The target is small ribosomal subunit protein bS6 from Spirochaetota.

Target sequence: MRDYEFTVIFDANEEKTTAGLELVTQAFAEKGVIITKQDDMGVRTLAYLIKKQDKGHYVYFELQADPADIKGYEKQFLLAPQILKFLFVKKEIHAPKKKD

Starting nanobody, numbered sequentially rather than by an antibody scheme: QVQLQESGGGLVQPGGSLRLSCAASGFTVNDYIMSWVRQAPGEGREWVSSILPNSDKTYYADSVKGRFTIARDNVKNTLYLLMDSLKSDDTAVYYCARIPGIGESASWGQGTQVTVSS

Computed backbone of the complex, before any changes:
């Protein structure tokens, strides 16, 4: 298990945003991903068109996930029409600020 | 306002059984992915089990498969974890978690202590 940051941009249509989040969180539940933080950043204007959209609904996660499962999520999410873009970033084991 | 309250923990001998309860208020349990997560002293959080909304689909960590059962009672709006064949490695605080929807925050209960000792 490793710590990840995960940012996902959904189609800003409310029904597609909801369906996209359900797809993501169900995939996470199937493999036992622990969501330690979820920040709904709302609808934002994109710097360029993605799937012919100029806006997207941003959601940010902090996760505890098995590195072996990340490629599977990436393959699944690339095929989802509700997801415009996403990125997993592995957090450094010794990069976080130490506790006080 | 969303609240989760775990109960049913305690001291038990190896091989024993416990049933944990997670009483929920402010939302309908059946509408959310619900999870059990545990944390032993000095260790990170470990996922235990999840149950999908409007479904009997359940998932388990390999360490508990065949011994633990997650269940939901929609009438009581309560999540359960039935634990059998308990081992010392199962000693931890057990938390009930609600996976949030759009615009919602993650919700966790206060936890209930399970201690398996011989």
């Amino acid at each position: 298990m490793r710590d990840y940051e995960f940012t996902v941009i959904f189609d800003a249509n409310e029904e597609k945003t909801t369906a996209g989040l359900e797809l993501v969180t169900q995939a996470f539940a199937e493999k036992g991903v622990i969501i330690t933080k979820q920040d709904d950043m709302g609808v934002r204007t994109l710097a360029y068109l993605i799937k012919k959209q100029d806006k997207g609904h941003y959601v940010y996660f902090e996760l505890q996930a098995d590195p072996a499962d990340i490629k599977g999520y990436e393959k699944q999410f690339l095929l989802a029409p509700q997801i415009l873009k996403f990125l997993f970033v592995k957090k450094e084991i010794h990069a976080p600020k130490k506790k006080d | 306002q969303v609240q989760l309250q775990e109960s049913g923990g305690g001291l038990v001998q190896p091989g024993g059984s416990l049933r944990l309860s997670c009483a929920a208020s402010g939302f309908t349990v059946n509408d959310y992915i619900m999870s059990w997560v545990r944390q032993a002293p000095g260790e990170g959080r470990e996922w235990v089990s999840s149950i999908l909304p409007n479904s009997d689909k359940t998932y388990y960590a390999d360490s508990v498969k065949g011994r633990f059962t997650i269940a939901r009672d929609n009438v009581k709006n309560t999540l359960y974890l039935l634990m059998d064949s308990l081992k010392s490695d199962d000693t931890a605080v057990y938390y009930c978690a609600r996976i949030p929807g759009i615009g919602e925050s993650a919700s966790w209960g206060q936890g209930t202590q399970v201690t398996v000792s011989s």

All structures, and all verdicts on whether binding improves, suffers or holds, are computed rather than measured.

## Candidate 1: positions 33 and 103

Changing the nanobody's Ile33 to Phe in CDR1 and Gly103 to Ser in CDR3 is predicted to weaken binding greatly. Originally, Ile33 rests on the target's helical Thr25, Gln26 and Ala29, while the Gly103 backbone hydrogen-bonds to target Asp40. The candidate has no reliable binding pose, so neither substitution can be singled out. The starting design remains the current lead.

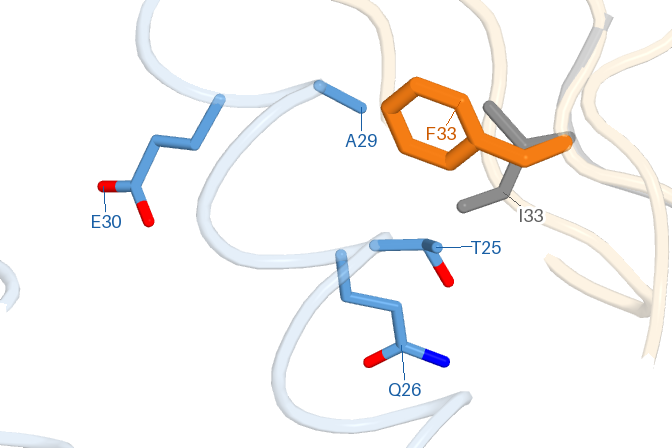
Ile33 to Phe, overlaid on the earlier pose, with the old side chain gray, the new one orange and target Thr25, Gln26, Ala29 and Glu30 blue. Only one of the repeated predictions is pictured each time, with dashes for its possible hydrogen bonds; only those that persist from model to model count as bonds in the text.

## Candidate 2: positions 33 and 100

Ile33 to Glu, with Pro100 to Gln in CDR3, is far inferior by the score. In the current lead, Pro100 lies against Gln38 on a target strand. The candidate cannot be placed with confidence. Burying a charge against the helix could be costly, but either substitution may be responsible.

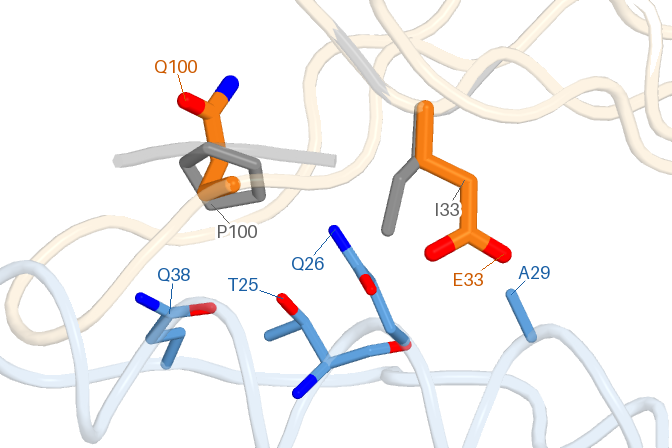
Ile33 to Glu and Pro100 to Gln, overlaid on the earlier pose near target Thr25, Gln26, Ala29 and Gln38.

## Candidate 3: position 57

With Lys57 to Val in CDR2, the nanobody is predicted to bind more tightly and becomes the current lead. Neither side chain touches the target consistently, although nearby binder Tyr59 gains contact with target Ala29. The benefit may be indirect, through the way CDR2 sits.

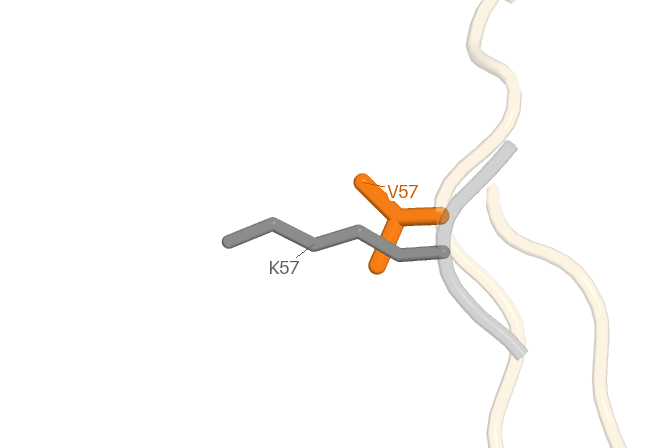
Lys57 to Val, with no target residue close enough to draw.

## Candidate 4: position 106

Ala106 to Val in CDR3 is superior by the score and is carried forward. Alanine has no lasting contact, whereas valine reaches Ile35 on a target strand. Its extra methyl groups probably cover hydrophobic surface that alanine leaves unused.

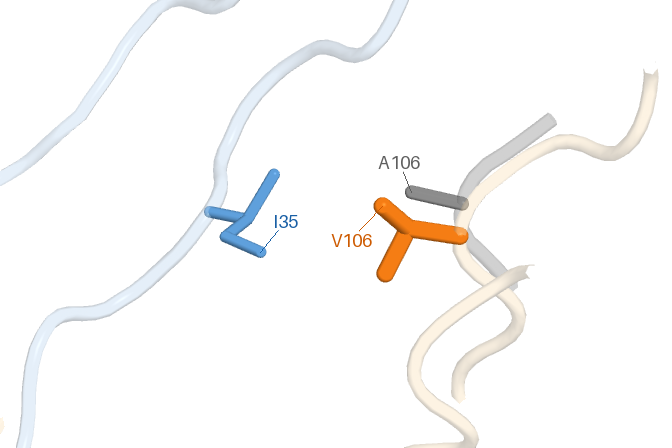
Ala106 to Val beside target Ile35.

## Candidate 5: position 33

Ile33 to Asn gives weaker predicted binding and is set aside. Isoleucine's packing against target Thr25, Gln26 and Ala29 dwindles to glancing contact with Thr25 and Ala29. A polar amide seems to cover this helix face less well, and a new contact between binder Val106 and target Lys37 does not make up the difference.

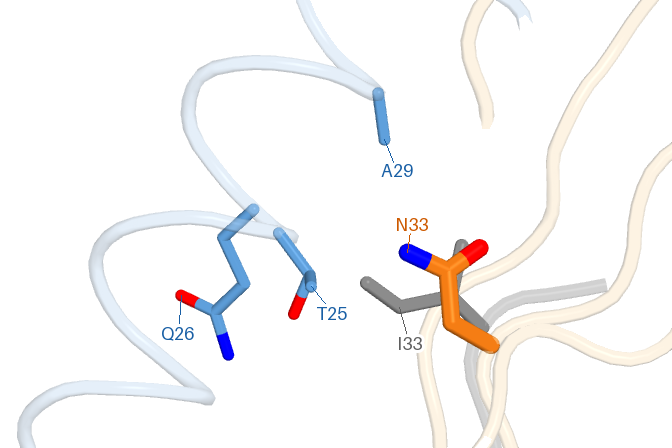
Ile33 to Asn facing target Thr25, Gln26 and Ala29.

## Candidate 6: position 59

Tyr59 to Glu in CDR2 leaves the candidate far inferior to the current lead by the score. Tyrosine lies against target Ala29 and Glu30, while the glutamate version finds no dependable pose. Losing the ring and placing a negative charge near Glu30 are both plausible causes.

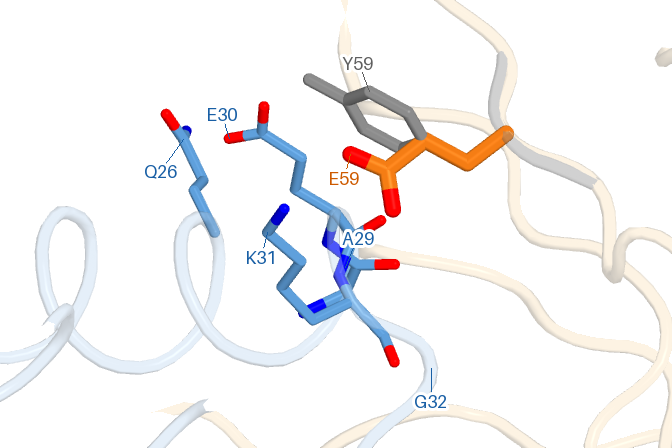
Tyr59 to Glu, overlaid on the earlier pose near target Ala29, Glu30 and their neighbours.

## Candidate 7: position 100

The candidate with only Pro100 to Gln is predicted to bind much more weakly than the current lead. Proline sits against target Gln38, but glutamine merely grazes that residue and target Leu21. The longer side chain may have no room to settle here.

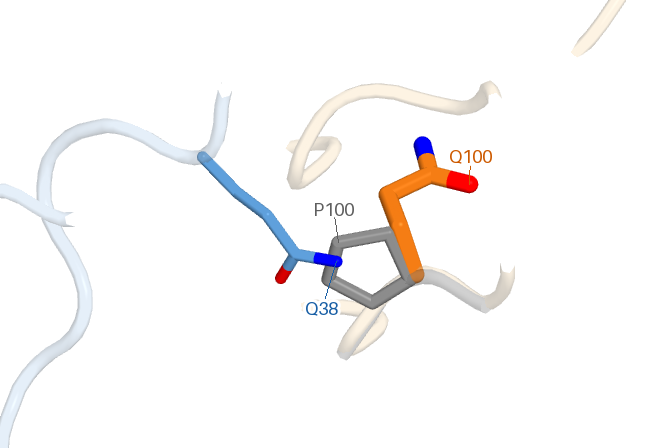
Pro100 to Gln next to target Gln38.

## Candidate 8: position 100

Pro100 to Gly is far superior by the score, making this the current lead. Proline's packing gives way to a backbone hydrogen bond with target Gln38. Elsewhere in CDR3, Ile102 gains contact with target Thr18, Ser105 hydrogen-bonds to the backbone of target Gln38, and Val106 reaches target Lys37.

Glycine has the backbone NH that proline lacks, takes up little room and allows unusual backbone angles. These properties probably let the whole loop fit more closely along the strand.

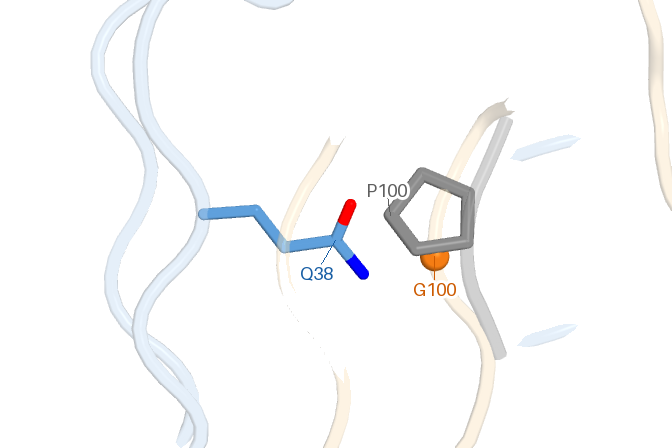
Pro100 to Gly next to target Gln38.

## Candidate 9: positions 33 and 53

Combining Ile33 to Asn with Pro53 to Arg in CDR2 gives tighter predicted binding, and both substitutions enter the current lead. Pro53 has no steady contact, while Arg53 forms a salt bridge with Glu22 on the target helix. Asn33 only brushes target Thr25 and Gln26, and framework Arg45 gains contact with target Ile34.

Since Asn33 alone is unfavorable in candidate 5, the salt bridge is the likelier source of the gain. However, the background has changed and Arg53 is not tested alone, so this remains an inference.

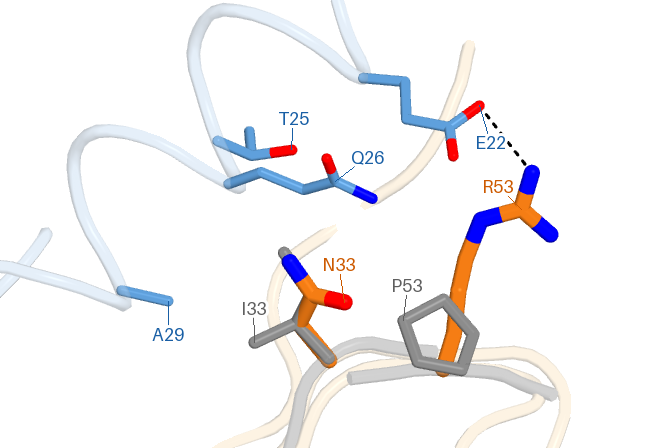
Ile33 to Asn and Pro53 to Arg along target Glu22, Thr25, Gln26 and Ala29.

## Candidate 10: position 105

Ser105 to Met in CDR3 is much inferior by the score and is dropped. Serine's hydrogen bond to the target Gln38 backbone is replaced by methionine contact with target Ala47, and the pose moves. Binder Arg45 loses target Ile34, binder Ile102 loses target Thr18, and binder Val106 loses its backbone hydrogen bond to Gln38. The small hydroxyl group appears to hold the loop in register in a way that a long nonpolar chain cannot.

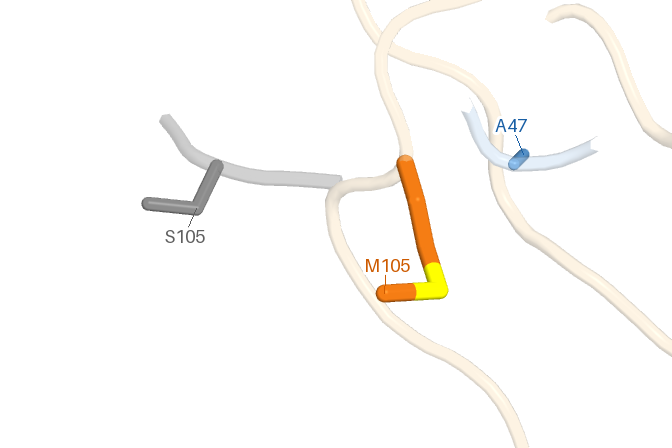
Ser105 to Met near target Ala47, with the old binder overlaid on the new pose.

## Candidate 11: position 103

Gly103 to Lys leaves predicted binding essentially unchanged, so the current lead keeps glycine. Both residues hydrogen-bond to target Asp40 through their backbone. Lysine forms no salt bridge despite the nearby acid, which may be why its charge adds nothing evident.

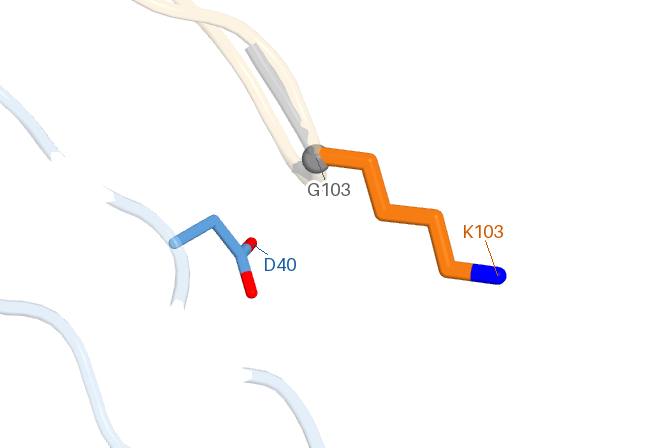
Gly103 to Lys beside target Asp40.

## Candidate 12: position 52

With Leu52 to Tyr in CDR2, the nanobody is expected to bind far more weakly, and leucine stays. Both side chains contact target Gln26, but binder Arg45 loses its packing against target Ile34. The larger ring may nudge the binder out of position, though the contacts do not fully explain so large a drop.

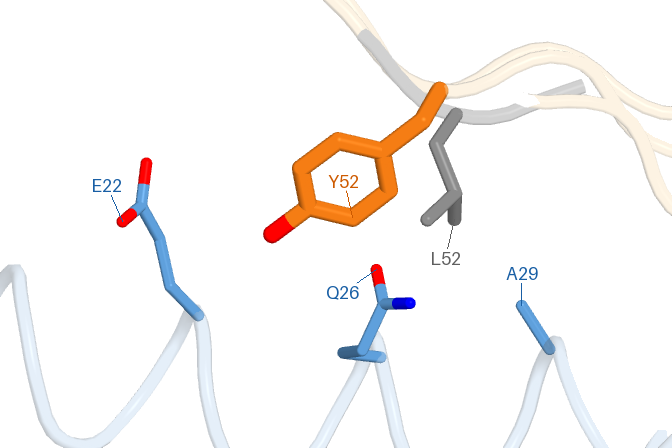
Leu52 to Tyr near target Glu22, Gln26 and Ala29.

## Candidate 13: positions 59 and 102

Together, Tyr59 to Arg and Ile102 to Leu are inferior by the score, and neither is kept. Arg59 retains target Glu30 but loses Ala29. Leu102 touches only target Thr17, where isoleucine also covers Thr18 and Leu21. Both positions lose helical contact, so either could account for the decline.

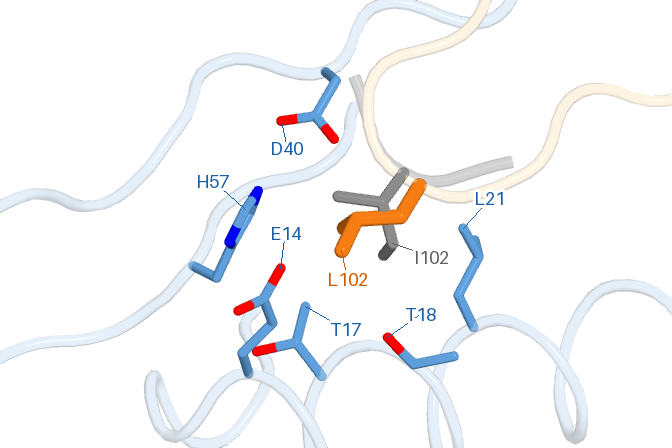
Ile102 to Leu among target residues including Thr17, Thr18 and Leu21.

## Candidate 14: position 100

Predicted binding falls sharply with Gly100 to Asn, so the current lead stands. Glycine makes a backbone hydrogen bond to target Gln38, whereas the asparagine candidate has no trustworthy pose. Taken with proline and glutamine, this suggests that the loop needs glycine's small size or flexibility.

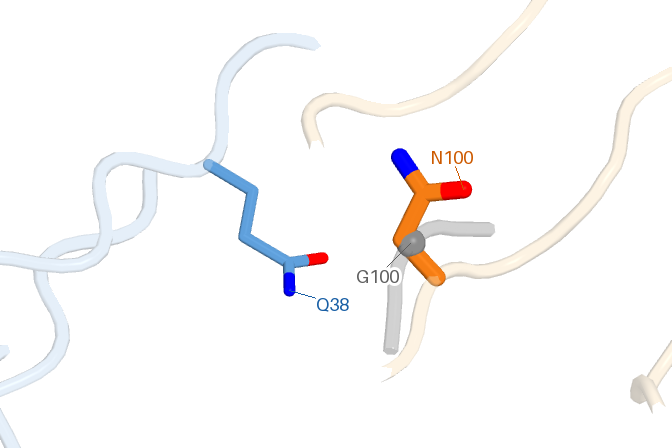
Gly100 to Asn next to target Gln38.

## Candidate 15: position 59

Tyr59 to Phe is about level with the current lead by the score, and tyrosine is retained. Both rings lie against target Ala29 and Glu30, suggesting that the ring does the work and the hydroxyl is dispensable.

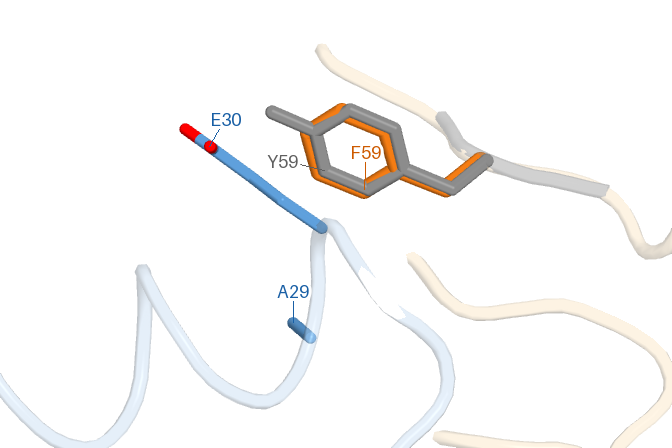
Tyr59 to Phe against target Ala29 and Glu30.

## Candidate 16: positions 52 and 102

A candidate carrying Leu52 to Trp and Ile102 to Gly is predicted to bind much more weakly and is not adopted. In the current lead, Leu52 meets target Gln26 and Ile102 covers target Thr17, Thr18 and Leu21. No convincing pose emerges after the substitutions. Crowding at 52 and lost packing at 102 are both plausible, but cannot be separated.

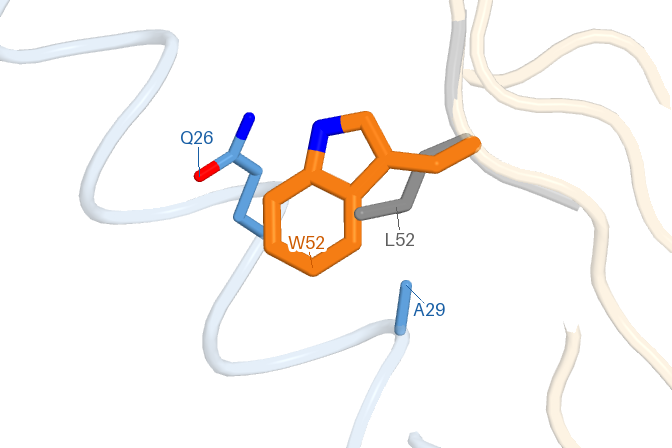
Leu52 to Trp, overlaid on the earlier pose near target Gln26 and Ala29.

## What the predictions favor

The best design overall is candidate 9, which has a confidently modelled interface and is predicted to bind far more tightly than the start. It carries Ile33 to Asn, Pro53 to Arg, Lys57 to Val, Pro100 to Gly and Ala106 to Val.

Final sequence: QVQLQESGGGLVQPGGSLRLSCAASGFTVNDYNMSWVRQAPGEGREWVSSILRNSDVTYYADSVKGRFTIARDNVKNTLYLLMDSLKSDDTAVYYCARIGGIGESVSWGQGTQVTVSS

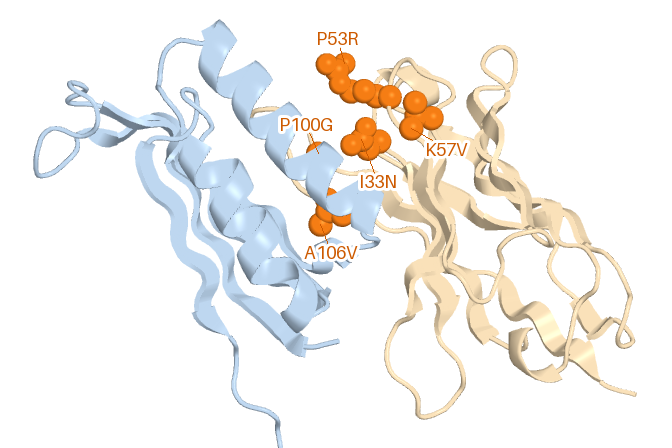
The final complex, with the target pale blue, the binder pale orange and side chains that differ from the start as orange spheres.

Along the target's strand, the predictions favor a closely fitting CDR3. Binder Gly100, Ser105 and Val106 hydrogen-bond with target Gln38, and the backbone at 103 bonds to target Asp40 with either glycine or lysine. Hydrophobic packing surrounds these bonds: binder Ile99 and Val106 meet target Ile35, while framework Val37, Arg45, Trp47 and Trp108 gather around target Ile34. Arg45 also hydrogen-bonds to target Gln64.

Along the helix, they favor an aromatic ring at binder position 59, leucine at 52 and, on evidence from paired substitutions, isoleucine at 102 and arginine at 53 opposite target Glu22. Valine is preferred to lysine at 57 despite making no steady contact. At 33, isoleucine beats asparagine in the only direct comparison, even though the best design carries asparagine.

The binder substitutions to avoid, by these predictions, are anything tried in place of Gly100, methionine at 105, an acid at 59 and large aromatic rings at 52.